Interviewer: What chemical problem does this site pose?

Designer: The target, a DUF6894 domain-containing protein from Hyphomicrobiales, offers a strand whose backbone can take hydrogen bonds, beside a helix that mixes greasy and charged side chains. A binder has to suit both. The structures and binding outcomes here are all computer predictions, not measurements.

Interviewer: The target sequence is: MPRYFFDTDDGSEPLIDFQGRDLPDDAAAQWFGLDTLPDMARDKIAAGDHRTFGVVIRNMEQVVIYAATLALMGGWRNHQSPRTHAEHATD

The starting minibinder is: SRSYIWTAVAKLENEDVEIVIDQESPDRELILDFLEDAFAVIARNGGTISDDDAEDLLADFPDLDVEFTVDDRGGEPPTTRTWRVRN

The predicted pose of the binder on its target:
Amino acid sequence: MPRYFFDTDDGSEPLIDFQGRDLPDDAAAQWFGLDTLPDMARDKIAAGDHRTFGVVIRNMEQVVIYAATLALMGGWRNHQSPRTHAEHATD
Amino acid sequence: SRSYIWTAVAKLENEDVEIVIDQESPDRELILDFLEDAFAVIARNGGTISDDDAEDLLADFPDLDVEFTVDDRGGEPPTTRTWRVRN
């Protein structure tokens, strides 16, 4: 099986993948790489701040075959009216 | 009452696709579960999602208020598709 390398960024520290993982083809590598983004978000989003995650996938020739980012912004909200008081119907 | 509000913006560079997911729930884990499932479907479909798959995905999360937009700029023609579920 071809080997792919998954360089990640969790919003604070980039991590270069020197080991890699054997996967059947480029499509499998893309699937694996995309699926890591929400996993990183679950591990790192603790306080409801915003954070950006990234993955870059390289093949054995060190060619980038795929790249993706995920930016998350969240927090707890007490249901208060917007400042404009335009009717957003927040219940 | 109190809810967790979440906006996710994903950029899939090779497909020139942007995905925006806005969610509200008192259950933070439900928000993260939807995000994981959405990305799994998108990944399996090569960086996009069909209408049927989007509807199936949303049907699995009946207690989640969500707006899910896929902006496929690389398509012919380019498309923007939005699904909304609010109880």

How does it sit?

Designer: Its first strand pairs with the target's, from target A67 to R77, and its first helix lies against the target's helix. Each variant is compared with the parent, the best design so far.

Interviewer: Is the R2→Q variant predicted to be a stronger or weaker binder than the parent?

Designer: Neither; it is predicted to be about on par. Both side chains rest against target W76, so this loop position seems not to need a charge. The parent stays.

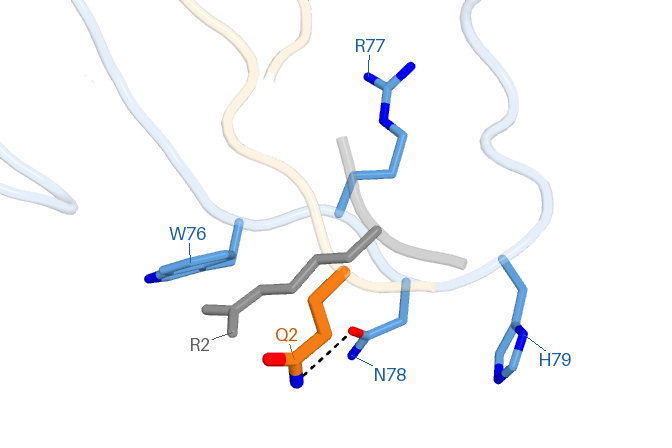
R2→Q beside target W76, with the old side chain gray, the new one orange and target residues blue. Here and below, any dashes link polar atoms that lie close in one sampled model; the text goes by what most predictions agree on, which may be fewer bonds.

Interviewer: Do L12→K, R28→H and L32→W make it less effective?

Designer: Yes, far less, by prediction. In the parent, L12 touches target L34, R28 hydrogen-bonds to the target's I45 backbone, and L32 lies against target R42. The variant finds no reliable placement, so I can't apportion blame.

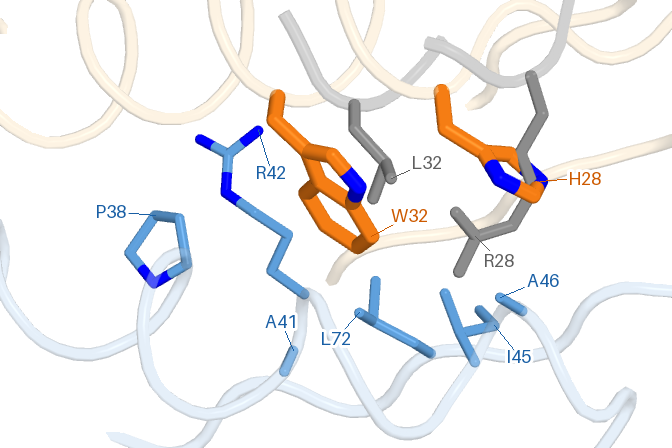
L32→W and R28→H near target R42 and I45.

Interviewer: Would R2→L, S3→H and L32→Y be expected to raise or lower binding?

Designer: Lower it, the prediction says. L2 and Y32 add contacts with target R77 and I45 respectively, but H3 lacks serine's hydrogen bond to target H79. Binder E13 and N14 also lose backbone bonds, and that fraying may outweigh the gains.

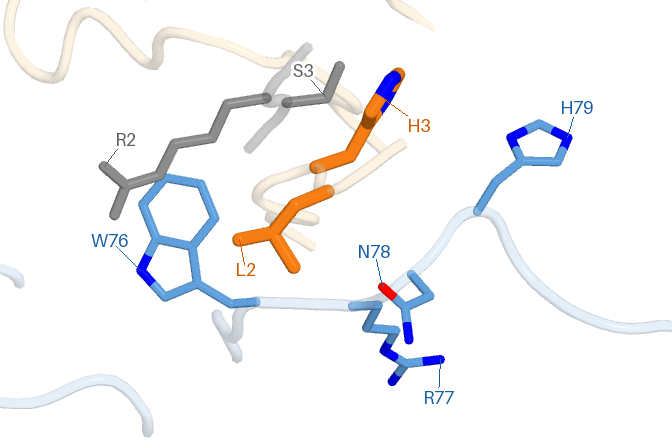
S3→H and R2→L near target W76, R77 and H79.

Interviewer: Is it modelled as stronger or weaker with N14→P, E36→D and F39→N?

Designer: Predicted far weaker, with no convincing complex. Proline cannot donate a backbone hydrogen bond, aspartate shortens the reach to target R42, and asparagine replaces a ring nestled against target L34, P38 and L70. Any of these could matter.

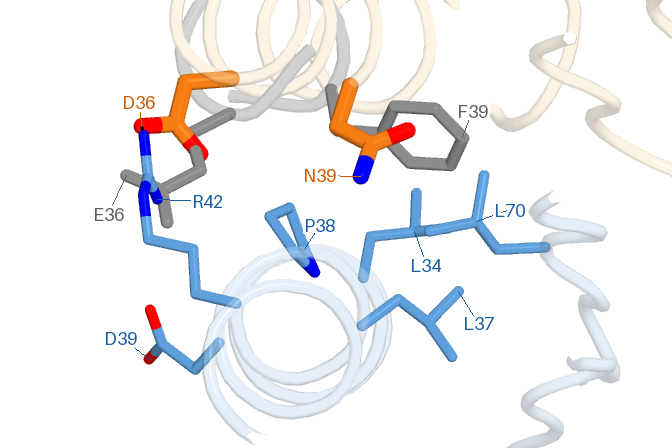
E36→D and F39→N near target L34, P38 and R42.

Interviewer: Do E24→L, L35→N and R44→W cost it anything?

Designer: A great deal, in the prediction, and its position becomes uncertain. Leucine cannot keep E24's salt bridge to target R77, and asparagine puts a polar group where L35 meets target P38 and L72. R44 has no consistent contact to lose.

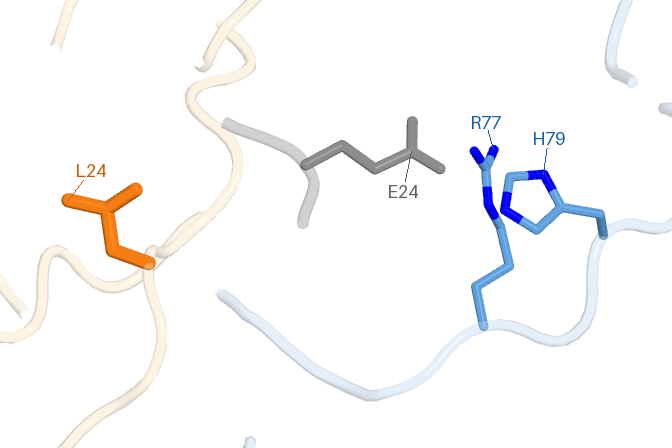
E24→L near target R77 and H79, with the variant laid onto the parent's pose.

Interviewer: Which way do A10→W, E36→K and R44→Q move predicted binding?

Designer: Down, most likely. W10 reaches target L34, while Q44 only grazes target W31. K36 trades a salt bridge with target R42 for bridges with target D35 and D39. That looks attractive, but binder E13 and N14 lose contacts, perhaps offsetting it.

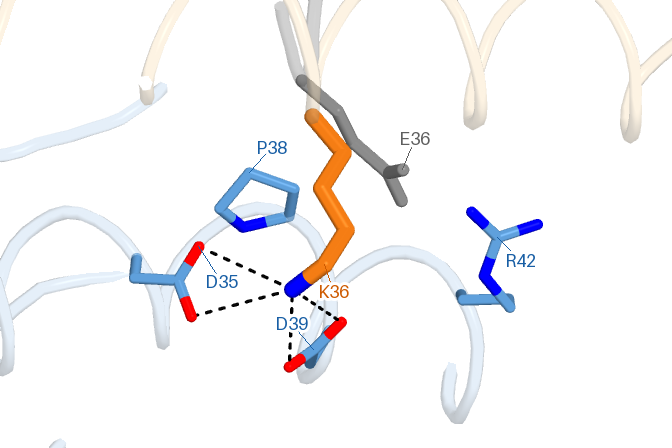
E36→K among target D35, D39 and R42.

Interviewer: Does A40→R come out stronger or weaker in the model?

Designer: Predicted stronger. On the binder's helix, alanine scarcely reaches target D35. Arginine forms a salt bridge with it and lies against target W31, plausibly because it offers both length and positive charge. This becomes the parent.

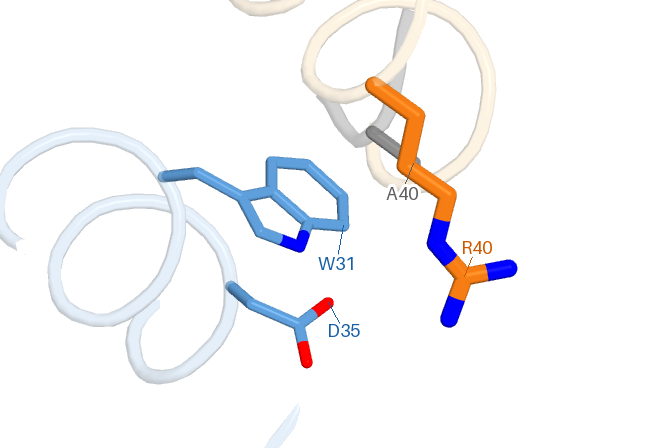
A40→R beside target W31 and D35.

Interviewer: Do I5→V, W6→E and K11→V make that parent less effective?

Designer: Yes, far less, as modelled. Both valines keep their backbone bonds. E6 hydrogen-bonds to the target's M73 backbone but gives up tryptophan's packing across target L72, M73 and G74. Losing that broad ring is my suspect, though it isn't isolated.

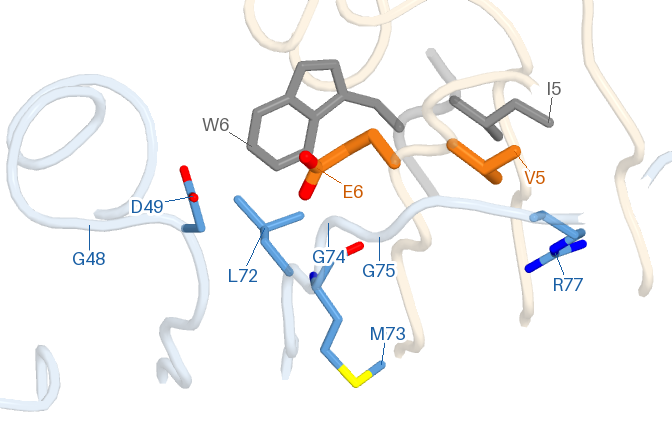
W6→E and I5→V along target L72 to G75 and R77.

Interviewer: Are S3→M, I5→Q and D33→Q predicted to raise or lower binding?

Designer: They are expected to lower it. M3 and Q5 preserve the strand pairing locally, but neutral Q33 loses aspartate's salt bridge to target R42. Binder E13 and N14 also shed backbone bonds. Either loss could contribute.

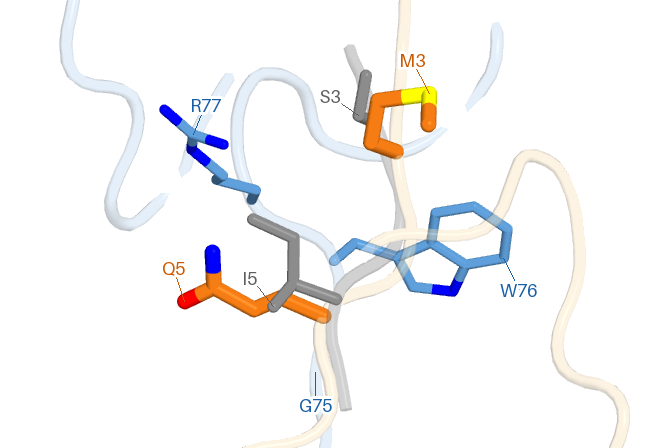
I5→Q and S3→M near target G75 to R77, with the parent laid onto the new pose.

Interviewer: How does Y4→N with E15→S and R28→E compare?

Designer: Predicted far weaker. Y4 covers target G74, G75 and W76, which little asparagine cannot do. S15 lets go of target Y66, and E28 of target I45 and L72. All three losses may add up.

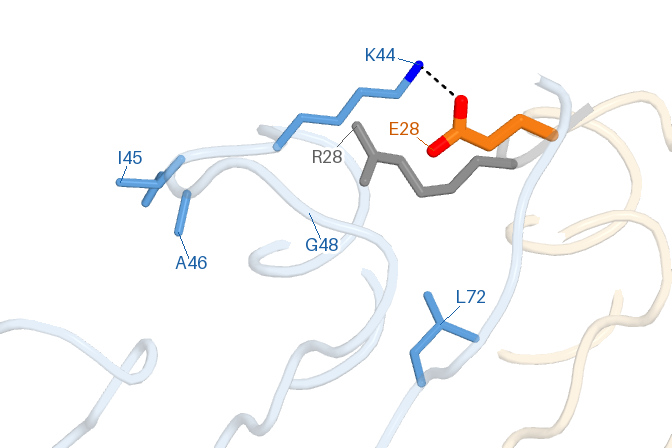
R28→E near target I45 and L72.

Interviewer: Is it less effective with S3→V, Y4→F and W6→Y?

Designer: Yes, the predicted drop is large. V3 keeps its backbone bond, and F4 keeps tyrosine's contacts while adding target A47. Y6 exchanges target M73 for I45. These modest shifts don't explain the size of the loss.

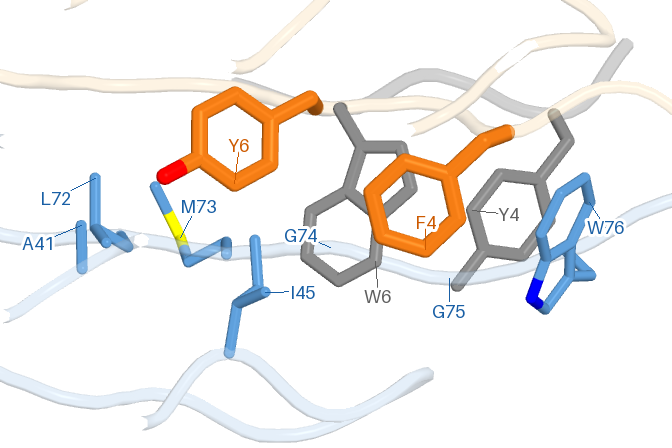
W6→Y and Y4→F near target L72 to W76, with the parent laid onto the new pose.

Interviewer: What would R2→T, A8→Y and N14→W be expected to do to binding?

Designer: Lower it sharply, as computed. Y8 gains packing on target I45 and L72, and W14 on target L34. But T2 leaves target W76, position 14 loses its hydrogen bond to target I65, and binder E15 releases target Y66. The added bulk may displace useful contacts.

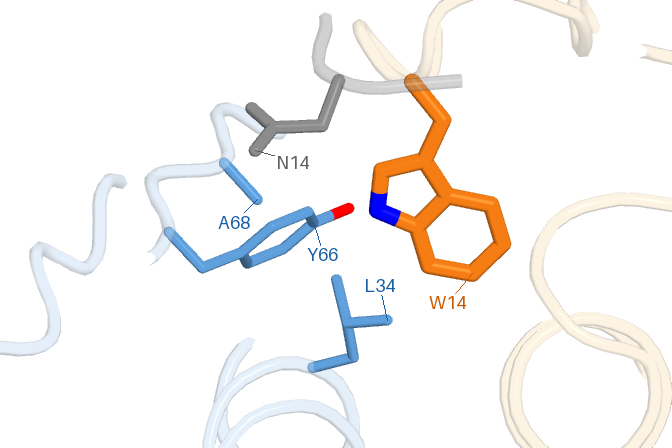
N14→W near target L34 and Y66, with the parent laid onto the new pose.

Interviewer: Is the prediction stronger or weaker with S3→V, Y4→F and D52→A?

Designer: Predicted stronger, so all three carry forward. V3 adds packing against target H79, F4 covers the same residues as tyrosine, and position 52 makes no lasting contact either way. Since the first two also accompany W6→Y, that substitution now looks the likely cause of the earlier drop, although D52→A differs too.

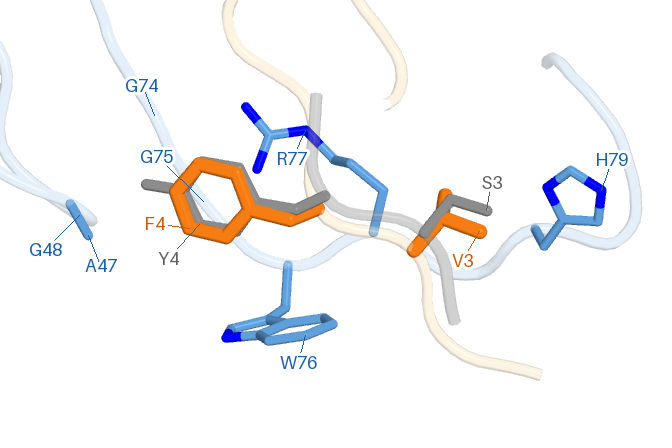
Y4→F and S3→V near target G74 to R77 and H79.

Interviewer: Do R2→G, V9→I and R28→L make it less effective?

Designer: No, more effective by prediction, and this is the new parent. G2 only brushes target W76, and I9 keeps the backbone bond to target A71. L28 swaps arginine's hold on target I45 for greasy contact with target L72, while binder L12 settles against target L34 and Y66. Better nonpolar packing may explain it, but no single substitution earns the credit.

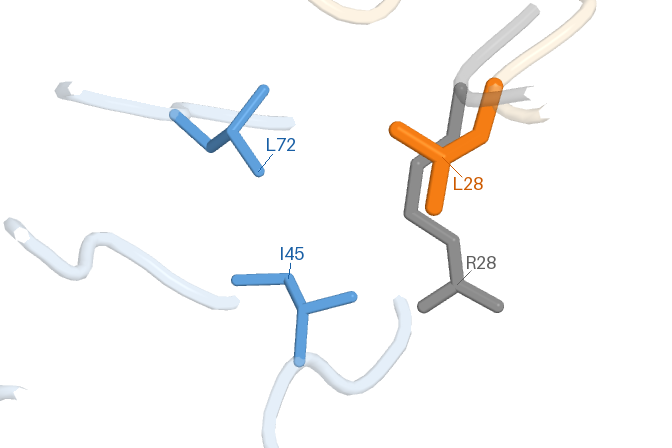
R28→L near target I45 and L72, with the previous parent laid onto the new pose.

Interviewer: Would V3→A, K11→V and L28→K be expected to raise or lower binding?

Designer: Lower it greatly, by prediction. A3 and V11 retain their backbone bonds. K28 hydrogen-bonds to the target backbone at R42 and I45 but leaves target L72, and binder F4 and L12 lose packing. Polar gains apparently don't compensate. K11→V also features in an earlier large drop, so it is suspect too.

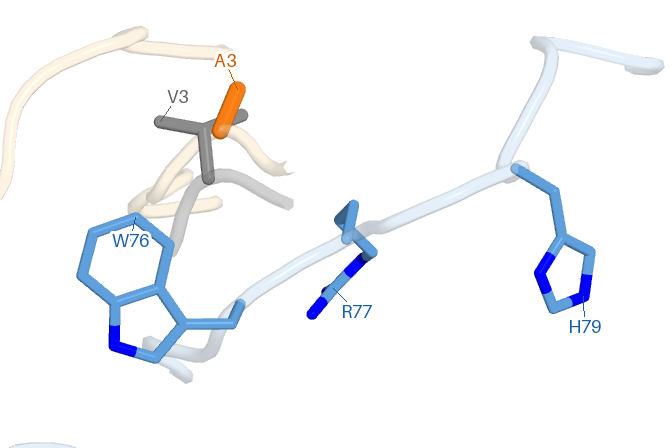
V3→A near target W76, R77 and H79.

Interviewer: Is the variant with A10→G, E29→D and L35→K modelled as stronger or weaker?

Designer: Predicted far weaker, without a trustworthy binding arrangement. Glycine may loosen the strand, aspartate shortens a side chain bridging to target R42, and lysine brings charge to where L35 meets target L70.

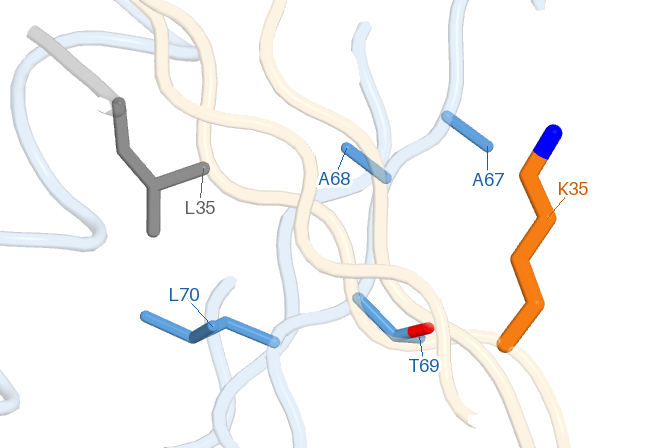
L35→K near target L70, with the variant laid onto the parent's pose.

Interviewer: Does A43→I make it less effective?

Designer: Yes, far less, as modelled. Alanine fits against target Q30 and W31, whereas isoleucine meets target W31 and L34. Binder F4, L12 and L28 all lose contacts, suggesting that the branched side chain shifts the whole binder.

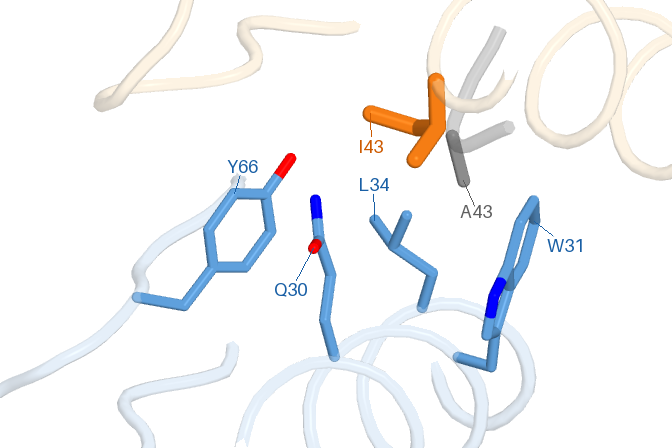
A43→I near target Q30, W31 and L34, with the parent laid onto the new pose.

Interviewer: Which design comes out best?

Designer: The one carrying R2→G, S3→V, Y4→F, V9→I, R28→L, A40→R and D52→A. It is predicted to bind far better than the start, with a confidently modelled interface.

Its sequence is: SGVFIWTAIAKLENEDVEIVIDQESPDLELILDFLEDAFRVIARNGGTISDADAEDLLADFPDLDVEFTVDDRGGEPPTTRTWRVRN

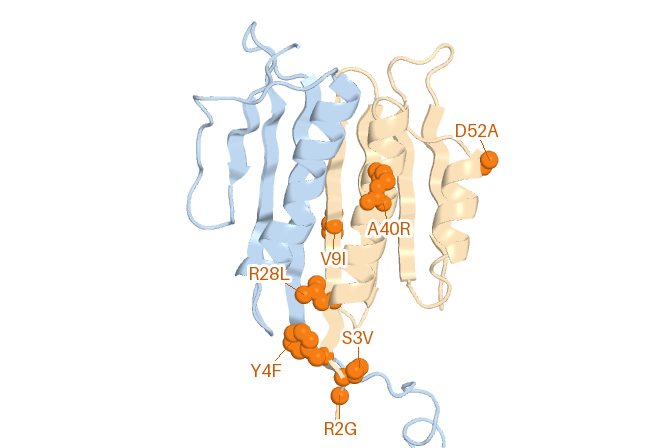
The final complex, target pale blue and binder pale orange, with side chains that differ from the start as orange spheres.

Interviewer: So what does this target want?

Designer: The predictions favor a strand pairing through binder positions 3, 5, 7, 9, 11 and 13, with an aromatic ring at 4 and tryptophan at 6 covering the target's glycines. They favor nonpolar side chains at 12, 28, 32, 35 and 39, and acids at 29, 33 and 36 around target R42. Arginine suits 40, where the final model keeps its contact with target W31, though not the salt bridge.

They argue against bulk at 43 and, less directly because those substitutions come in groups, against replacing W6, shrinking the ring at 4, or putting polar groups at 35 and 39.